Student: Which surface does this 77-residue minibinder cover on its target, 2-amino-3-carboxymuconate-6-semialdehyde decarboxylase from Rhabditida?

Target: MRAIEIGSHVGDKNLDSPHFEPLYKEAESLGITLFVHPWDMHNWDGRMSKYWLPWLVGMPSETAQAICCILMGGILNKFPKLKFCFAHGGGAYPQIAARVSHGFKVRPDICATDTNINPKEFHGKFYTDSLVHDPNALYLLQTIVGKDKICLGTDYPFPLGELEVGRVVEEYQDFTHQERRHLLYHNATKMFDLDNNTLSILNNKDW

Starting binder: LSSEYERYIEITTMPVPDENGRLVQAVLFALRRPDDDEVYYLVGNVQFDDDGFRIVRYEVRRRGDEFEYRRREILRR

Predicted structure:
Amino acid sequence: MRAIEIGSHVGDKNLDSPHFEPLYKEAESLGITLFVHPWDMHNWDGRMSKYWLPWLVGMPSETAQAICCILMGGILNKFPKLKFCFAHGGGAYPQIAARVSHGFKVRPDICATDTNINPKEFHGKFYTDSLVHDPNALYLLQTIVGKDKICLGTDYPFPLGELEVGRVVEEYQDFTHQERRHLLYHNATKMFDLDNNTLSILNNKDW
Amino acid sequence: LSSEYERYIEITTMPVPDENGRLVQAVLFALRRPDDDEVYYLVGNVQFDDDGFRIVRYEVRRRGDEFEYRRREILRR
């Protein structure tokens, strides 16, 4: 068991809720990565009813909210070996990361209630997929999480997925061939803690 | 992807049938080649209930749009 999916929130609870701590303890103990995918994009007043806005804006916003809750909720302090991977390149988080860090610094009375560690200190301590569509967005993402923390994501078979697998990784000109290999392969072997036996089963198709 | 990347690890999410045939969201990852007509996934999700949660794992073989499910682990807390 290498990874499980969890939504960006569950019911009315964000992922910092103590309700999830038994799950986090078990996942940390078993070496299981939590893959966070956005869902249930609320549309309280109907203002997201046009232009596919729940998927285009709501999903990136849900993921950014989940990241902020996990970081400011002290979850990575409580479970230092627990691995998170966030869908869609962390959604909106890379764009707002500096805003979040600044807000934490200037309003610790509101933001630092569960930990005194600024969210920016955890940059490079969690994973994302590569599904950002634009090489400029991929550049921004790697400044937040690092080249070794981005795994190939395709969102197959959803239409918002990357229809040409790995296109954004190949289009980003500043990666060397070896760095692209890390995003396409090596980073995932590290995140999932894949041993030679598991790789041999998958490669040899031993059913 | 360029064929020079002989193998890659793909991550996706999709609805998959559980042991009761109900669709649940799961993360999937596979080691694959660009032109593979069969893909083997390791699959995982978490299911919450009144008494706690379950961690569900199994292997999936995909050929086109057809899926075969072979092995499953269930962990409960």
């Amino acid at each position: 068991m290498r990874a499980i999916e969890i939504g960006s929130h569950v019911g009315d609870k964000n992922l910092d809720s103590p309700h999830f701590e038994p799950l986090y303890k078990e996942a940390e103990s078993l070496g299981i990565t939590l893959f966070v995918h956005p869902w249930d994009m609320h549309n309280w007043d109907g203002r997201m009813s046009k232009y596919w806005l729940p998927w285009l804006v709501g999903m990136p916003s849900e993921t950014a909210q989940a990241i902020c809750c996990i970081l400011m909720g002290g979850i990575l302090n409580k479970f230092p070996k627990l691995k998170f991977c966030f869908a869609h390149g962390g959604g909106a988080y890379p764009q707002i990361a500096a805003r979040v860090s600044h807000g934490f610094k200037v309003r610790p009375d509101i933001c630092a209630t569960d930990t005194n560690i600024n969210p920016k200190e955890f940059h490079g301590k969690f994973y994302t997929d590569s599904l950002v569509h634009d090489p400029n967005a991929l550049y921004l993402l790697q400044t937040i999480v690092g080249k070794d923390k981005i795994c190939l994501g395709t969102d197959y078979p959803f239409p918002l997925g990357e229809l040409e697998v790995g296109r954004v990784v190949e289009e980003y000109q500043d990666f060397t061939h070896q760095e692209r290999r890390h995003l396409l392969y090596h980073n995932a072997t590290k995140m999932f803690d894949l041993d030679n036996n598991t790789l041999s089963i998958l490669n040899n198709k031993d059913w | 992807l360029s064929s020079e990347y002989e193998r890659y690890i793909e991550i996706t999410t999709m609805p998959v049938p559980d042991e009761n045939g109900r669709l649940v969201q799961a993360v999937l990852f596979a080691l694959r080649r660009p032109d593979d007509d069969e893909v083997y996934y390791l699959v995982g999700n978490v299911q919450f209930d009144d008494d706690g949660f379950r961690i569900v794992r199994y292997e999936v073989r995909r050929r086109g749009d057809e899926f075969e499910y072979r092995r499953r682990e269930i962990l409960r807390r």

Tutor: It spans the target's N-terminal strand, nearby helices and loops, and the C-terminal tail. All structures and outcomes here are computed, with no experimental measurement behind them.

Student: Is the first candidate, R61->L, a worse binder than the start?

Tutor: No, it is predicted to bind about the same, so the start stays. Both side chains rest against target W207, suggesting that this contact needs no charge.

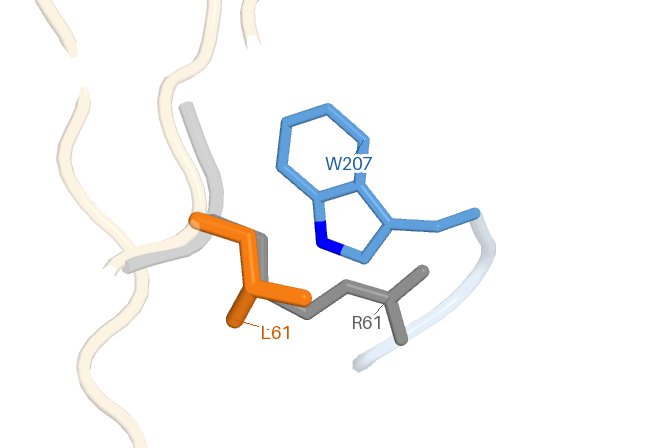
R61->L beside target W207, with the old side chain gray, the new one orange and the target blue. Here and below, any dashes link polar atoms that lie close in one sampled model; the text counts only contacts that most of the models share.

Student: Does G44->K improve binding?

Tutor: No, predicted binding is worse. Binder G44 makes a backbone hydrogen bond with target E5. Lysine may crowd that strand pairing, but this candidate cannot be placed reliably, so the cause is uncertain.

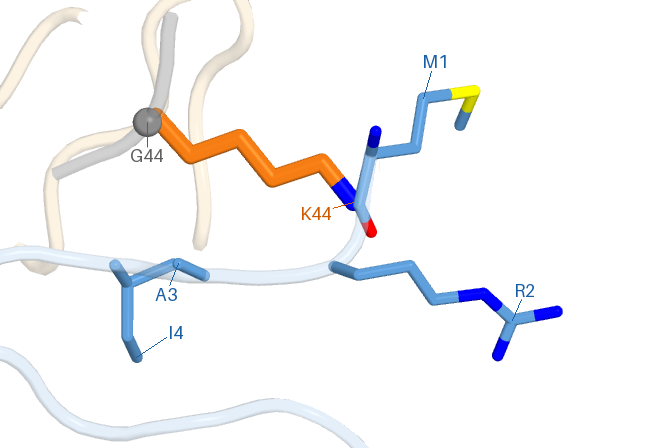
G44->K with target M1, R2, A3 and I4.

Student: Is F48->G a favourable substitution?

Tutor: No, it is modelled as unfavourable. Binder F48 nestles among target I6, V10, F20 and L23. Glycine keeps no lasting contact, presumably leaving that hydrophobic patch uncovered.

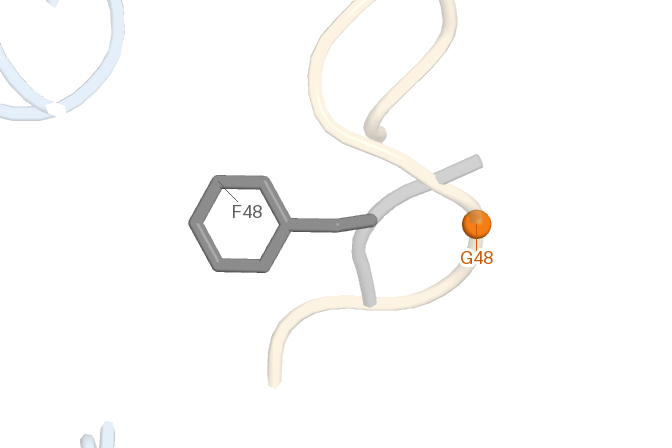
F48->G, with the old binder laid onto the new pose.

Student: Would L42->D make the complex more or less stable?

Tutor: Far more stable, by prediction, making this the best design so far. Leucine touches target L202; aspartate instead meets target M1 and R2, hydrogen bonding to the R2 backbone. A polar partner seems to suit the target's N-terminus.

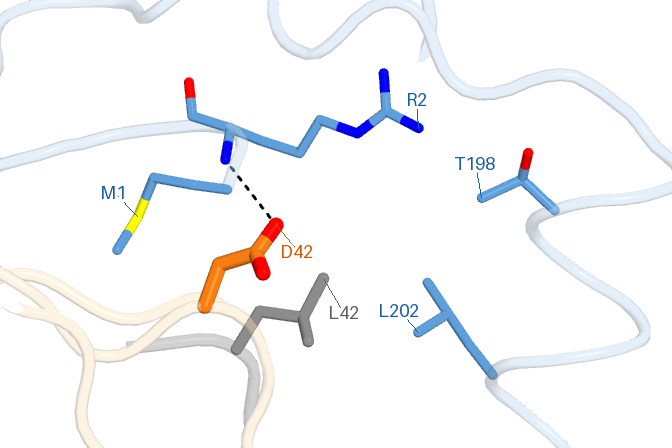
L42->D with target M1, R2, T198 and L202.

Student: Keeping D42, does binding rise with T13->M, R57->L and R77->W?

Tutor: No, predicted binding falls steeply. Position 13 keeps target F35 and H37 and adds E5, while 57 stays on target M1. Position 77 trades its salt bridge with target E26 for a hydrogen bond and contact with L30. Losing that charge pair may hurt, but no substitution is isolated.

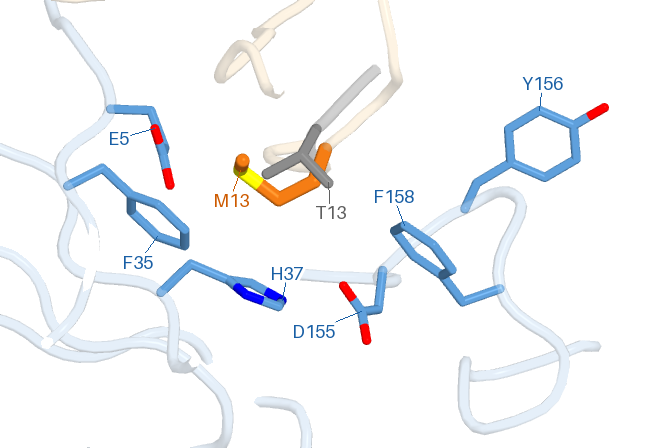
T13->M with target E5, F35 and H37.

Student: Is the binder worse after Y8->H?

Tutor: No, it is expected to bind about the same, and tyrosine stays. Histidine keeps target L152 and L184 but loses V165, a contact that appears dispensable.

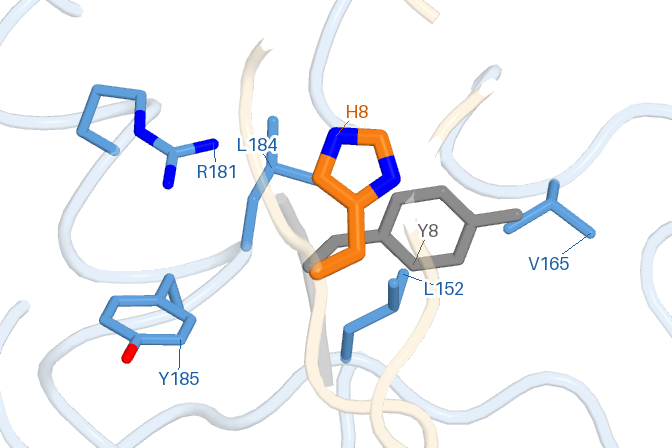
Y8->H with target L152, V165 and L184.

Student: Does I55->V make it bind better?

Tutor: No, computed binding is far worse. Isoleucine reaches target I4, L23 and I32, whereas valine touches only M1 and I4. One carbon shorter, it probably underfills this hydrophobic recess.

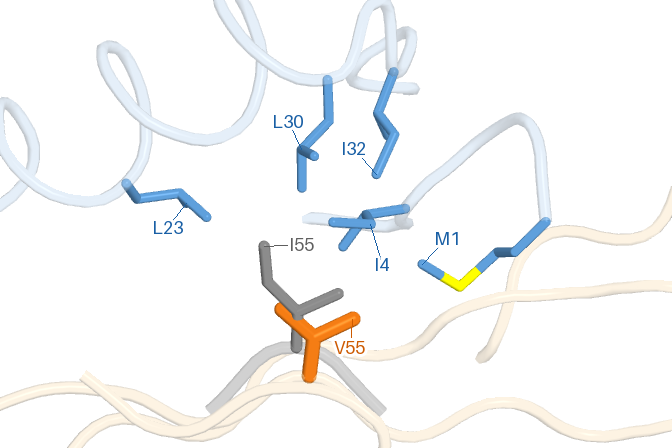
I55->V with target M1, I4, L23 and I32.

Student: Is F29->H favourable?

Tutor: No, the prediction is unfavourable. Histidine retains target R2 and F192 but loses L194 and L202. A polar ring is plausibly a poor match for those leucines.

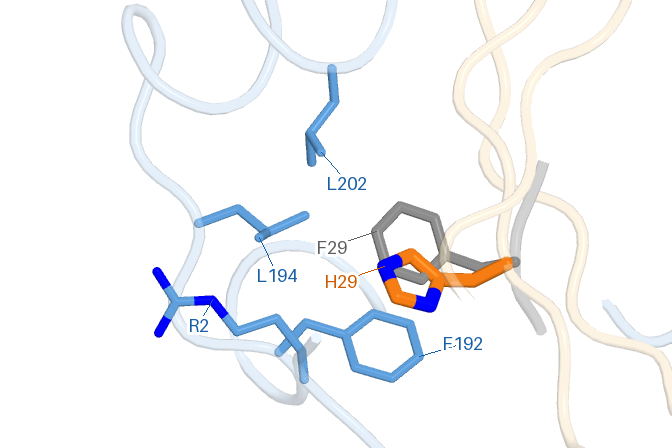
F29->H with target R2, F192, L194 and L202.

Student: Is the complex more or less stable with V46->F?

Tutor: Less stable, as modelled. Phenylalanine keeps target I6 and L23 and adds packing against I4 and E5, but valine's backbone hydrogen bond with E5 disappears. The bulk may disturb the strand pairing.

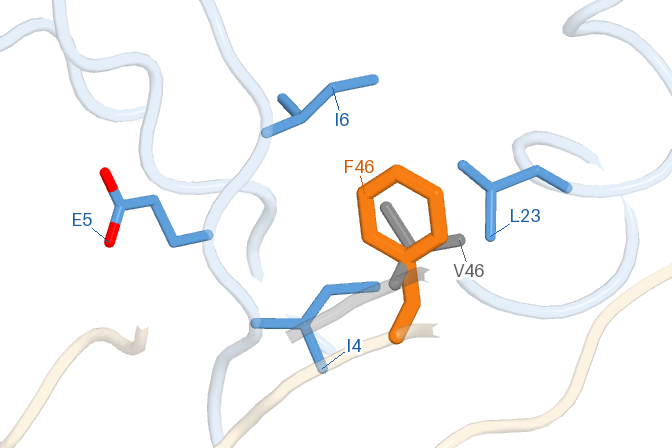
V46->F with target I4, E5, I6 and L23.

Student: Does binding rise after Y41->N, F53->V and I55->M?

Tutor: No, it is predicted to fall sharply. Position 41 loses its packing and hydrogen bond with target L202. Position 53 keeps target L23 but drops P22 and E26, and 55 exchanges target I32 for M1 and E26. Any of these could contribute.

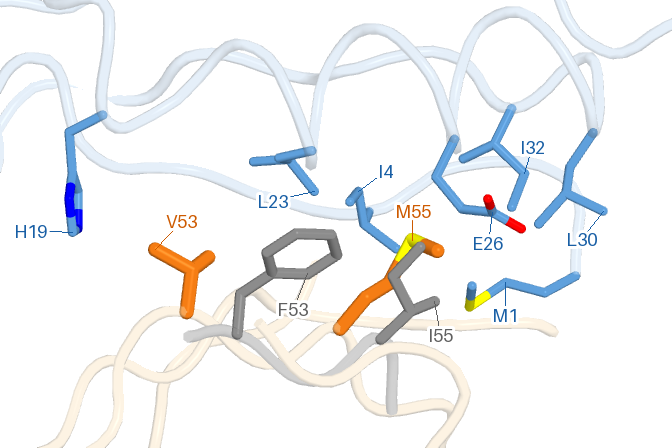
I55->M and F53->V with target I4, L23, E26 and I32.

Student: Is the candidate with I9->E, I55->V and E68->Y a worse binder?

Tutor: Yes, far worse in the prediction. Beforehand, binder I9 lies against target Y185 and A188, and binder E68 against target W207; the new arrangement is too uncertain to read. A charge at 9 may be costly, but I55->V already does badly alone.

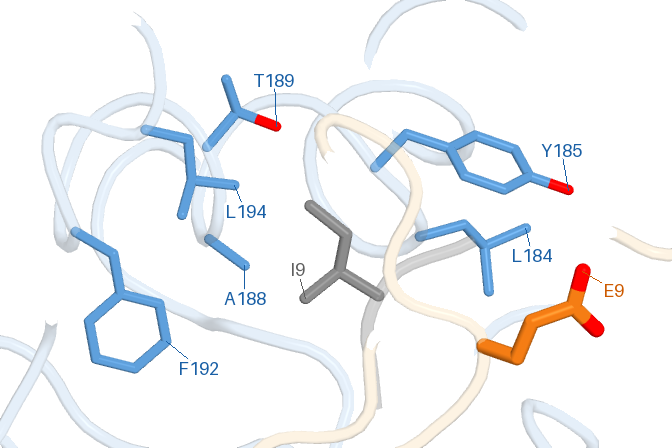
I9->E with target L184, Y185 and A188.

Student: Does I55->L improve binding?

Tutor: No, modelled binding is worse. Like valine, leucine touches target M1 and I4 while losing L23 and I32. It matches isoleucine in size, so shape apparently matters too.

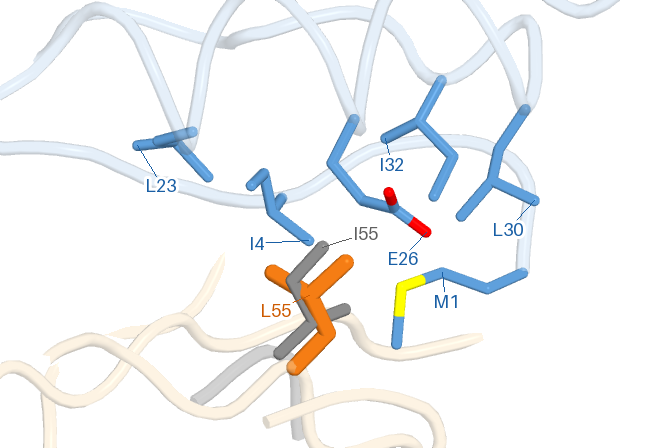
I55->L with target M1, I4, L23 and I32.

Student: Are I11->F, R33->Y and R70->L favourable together?

Tutor: No, they are predicted to be strongly unfavourable. Binder I11 sits against target F35, C151 and F192, and phenylalanine adds neighbours including C85, D129 and M191. Tyrosine settles against target N203, which arginine only grazes, and position 70 stays on target W207. Crowding at 11 is possible, though the effects cannot be separated.

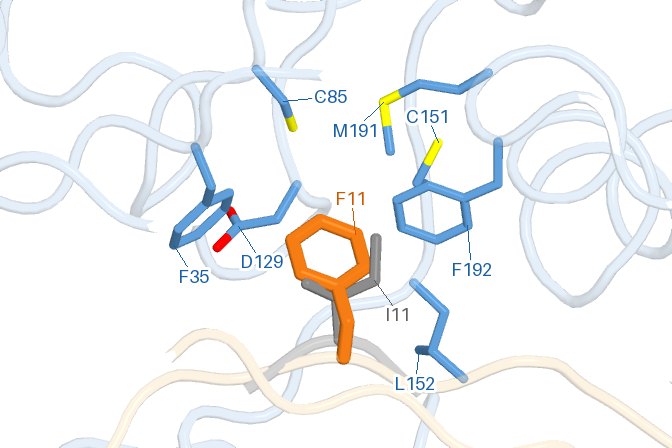
I11->F with target F35, C85, D129, C151 and F192.

Student: Would E4->L, T13->L and F29->I make the complex more or less stable?

Tutor: More stable, as computed, and this becomes the best design so far. Position 4 trades a hydrogen bond with target H177 for hydrophobic contact with L184. Position 13 keeps target F35 and H37, while 29 keeps only target F192. Nonpolar packing may help, but the credit belongs to the set.

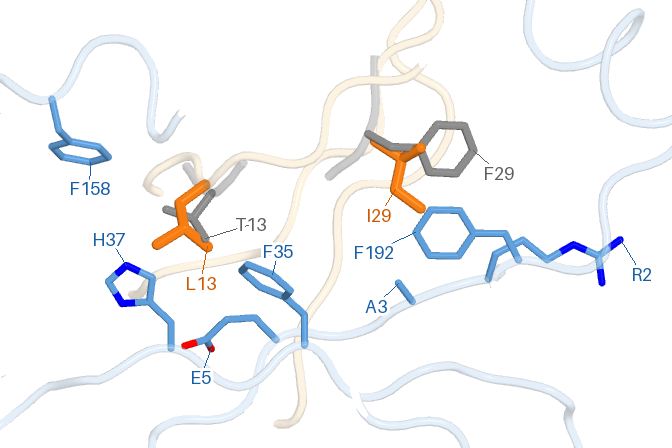
T13->L and F29->I with target F35, H37 and F192.

Student: From there, does binding rise with I11->N, T12->I and V27->F?

Tutor: No, expected binding drops a long way. Asparagine loses target F35 and adds a hydrogen bond to the L152 backbone. Position 12 swaps its hydrogen bond to the target Y156 backbone for packing, and 27 exchanges target I4 for F192. The blame cannot be apportioned.

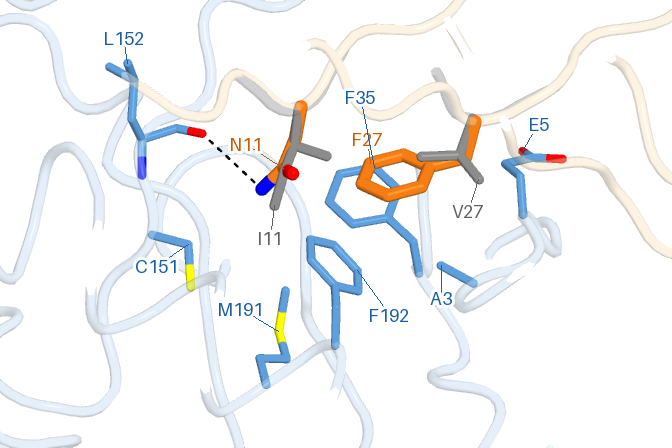
I11->N and V27->F with target A3, F35, L152 and F192.

Student: Does V43->G give a worse binder?

Tutor: No, it is predicted to bind better and is carried forward. Valine only brushes target M1, and glycine M1 and A3, so the local contacts don't explain it. Elsewhere binder I9 gains target L202 and binder T12 hydrogen bonds to target T154, perhaps because the sheet settles differently.

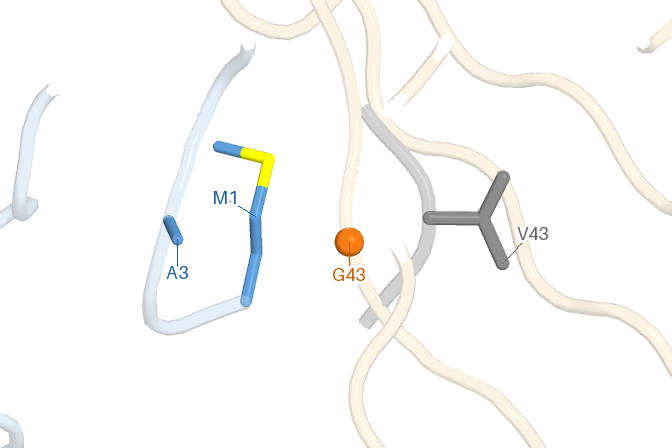
V43->G with target M1 and A3.

Student: Does I11->N alone make that design bind better?

Tutor: No, predicted binding is worse. Asparagine preserves the backbone pairing with target L152 and T154 and still touches F35 and F192, but loses C151. Its extra hydrogen bond to L152 probably cannot repay burying an amide among hydrophobic residues.

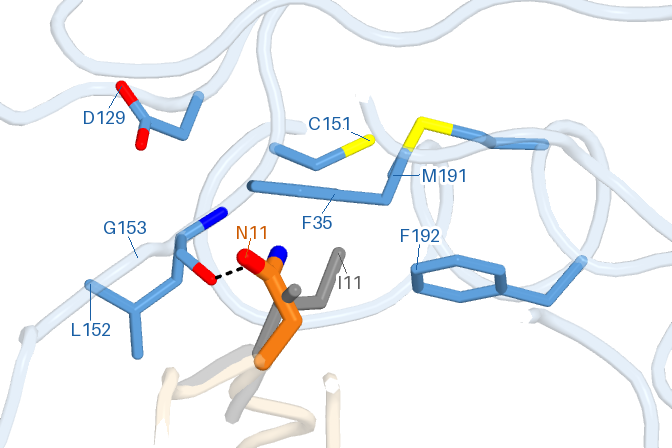
I11->N with target F35, C151, L152 and F192.

Student: Which candidate is best overall?

Tutor: The one carrying E4->L, T13->L, F29->I, L42->D and V43->G. It is predicted to bind far better than the start, with a confidently modelled interface.

Its sequence: LSSLYERYIEITLMPVPDENGRLVQAVLIALRRPDDDEVYYDGGNVQFDDDGFRIVRYEVRRRGDEFEYRRREILRR

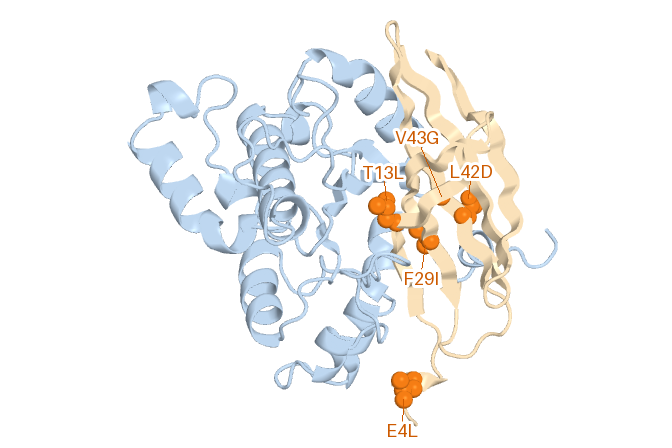
The final complex, with the target pale blue, the binder pale orange and side chains that differ from the start as orange spheres.

Student: What does this target want from a binder?

Tutor: The predictions favour backbone pairing flanked by closely fitted hydrophobic side chains. Binder G44 and V46 pair with the target's N-terminal strand, binder I9 with target L184, and binder I11 with target L152 and T154.

On the binder, they favour isoleucine at 11 and 55, phenylalanine at 48, aspartate at 42 and glycine at 43. Leucines at 4 and 13 with isoleucine at 29 are supported only as a group, while histidine at 8 and leucine at 61 are tolerated. They argue against lysine at 44, a large ring at 46, stripping the side chain from 48, the polar replacements tried at 11 and 29, and even conservative substitutions at 55.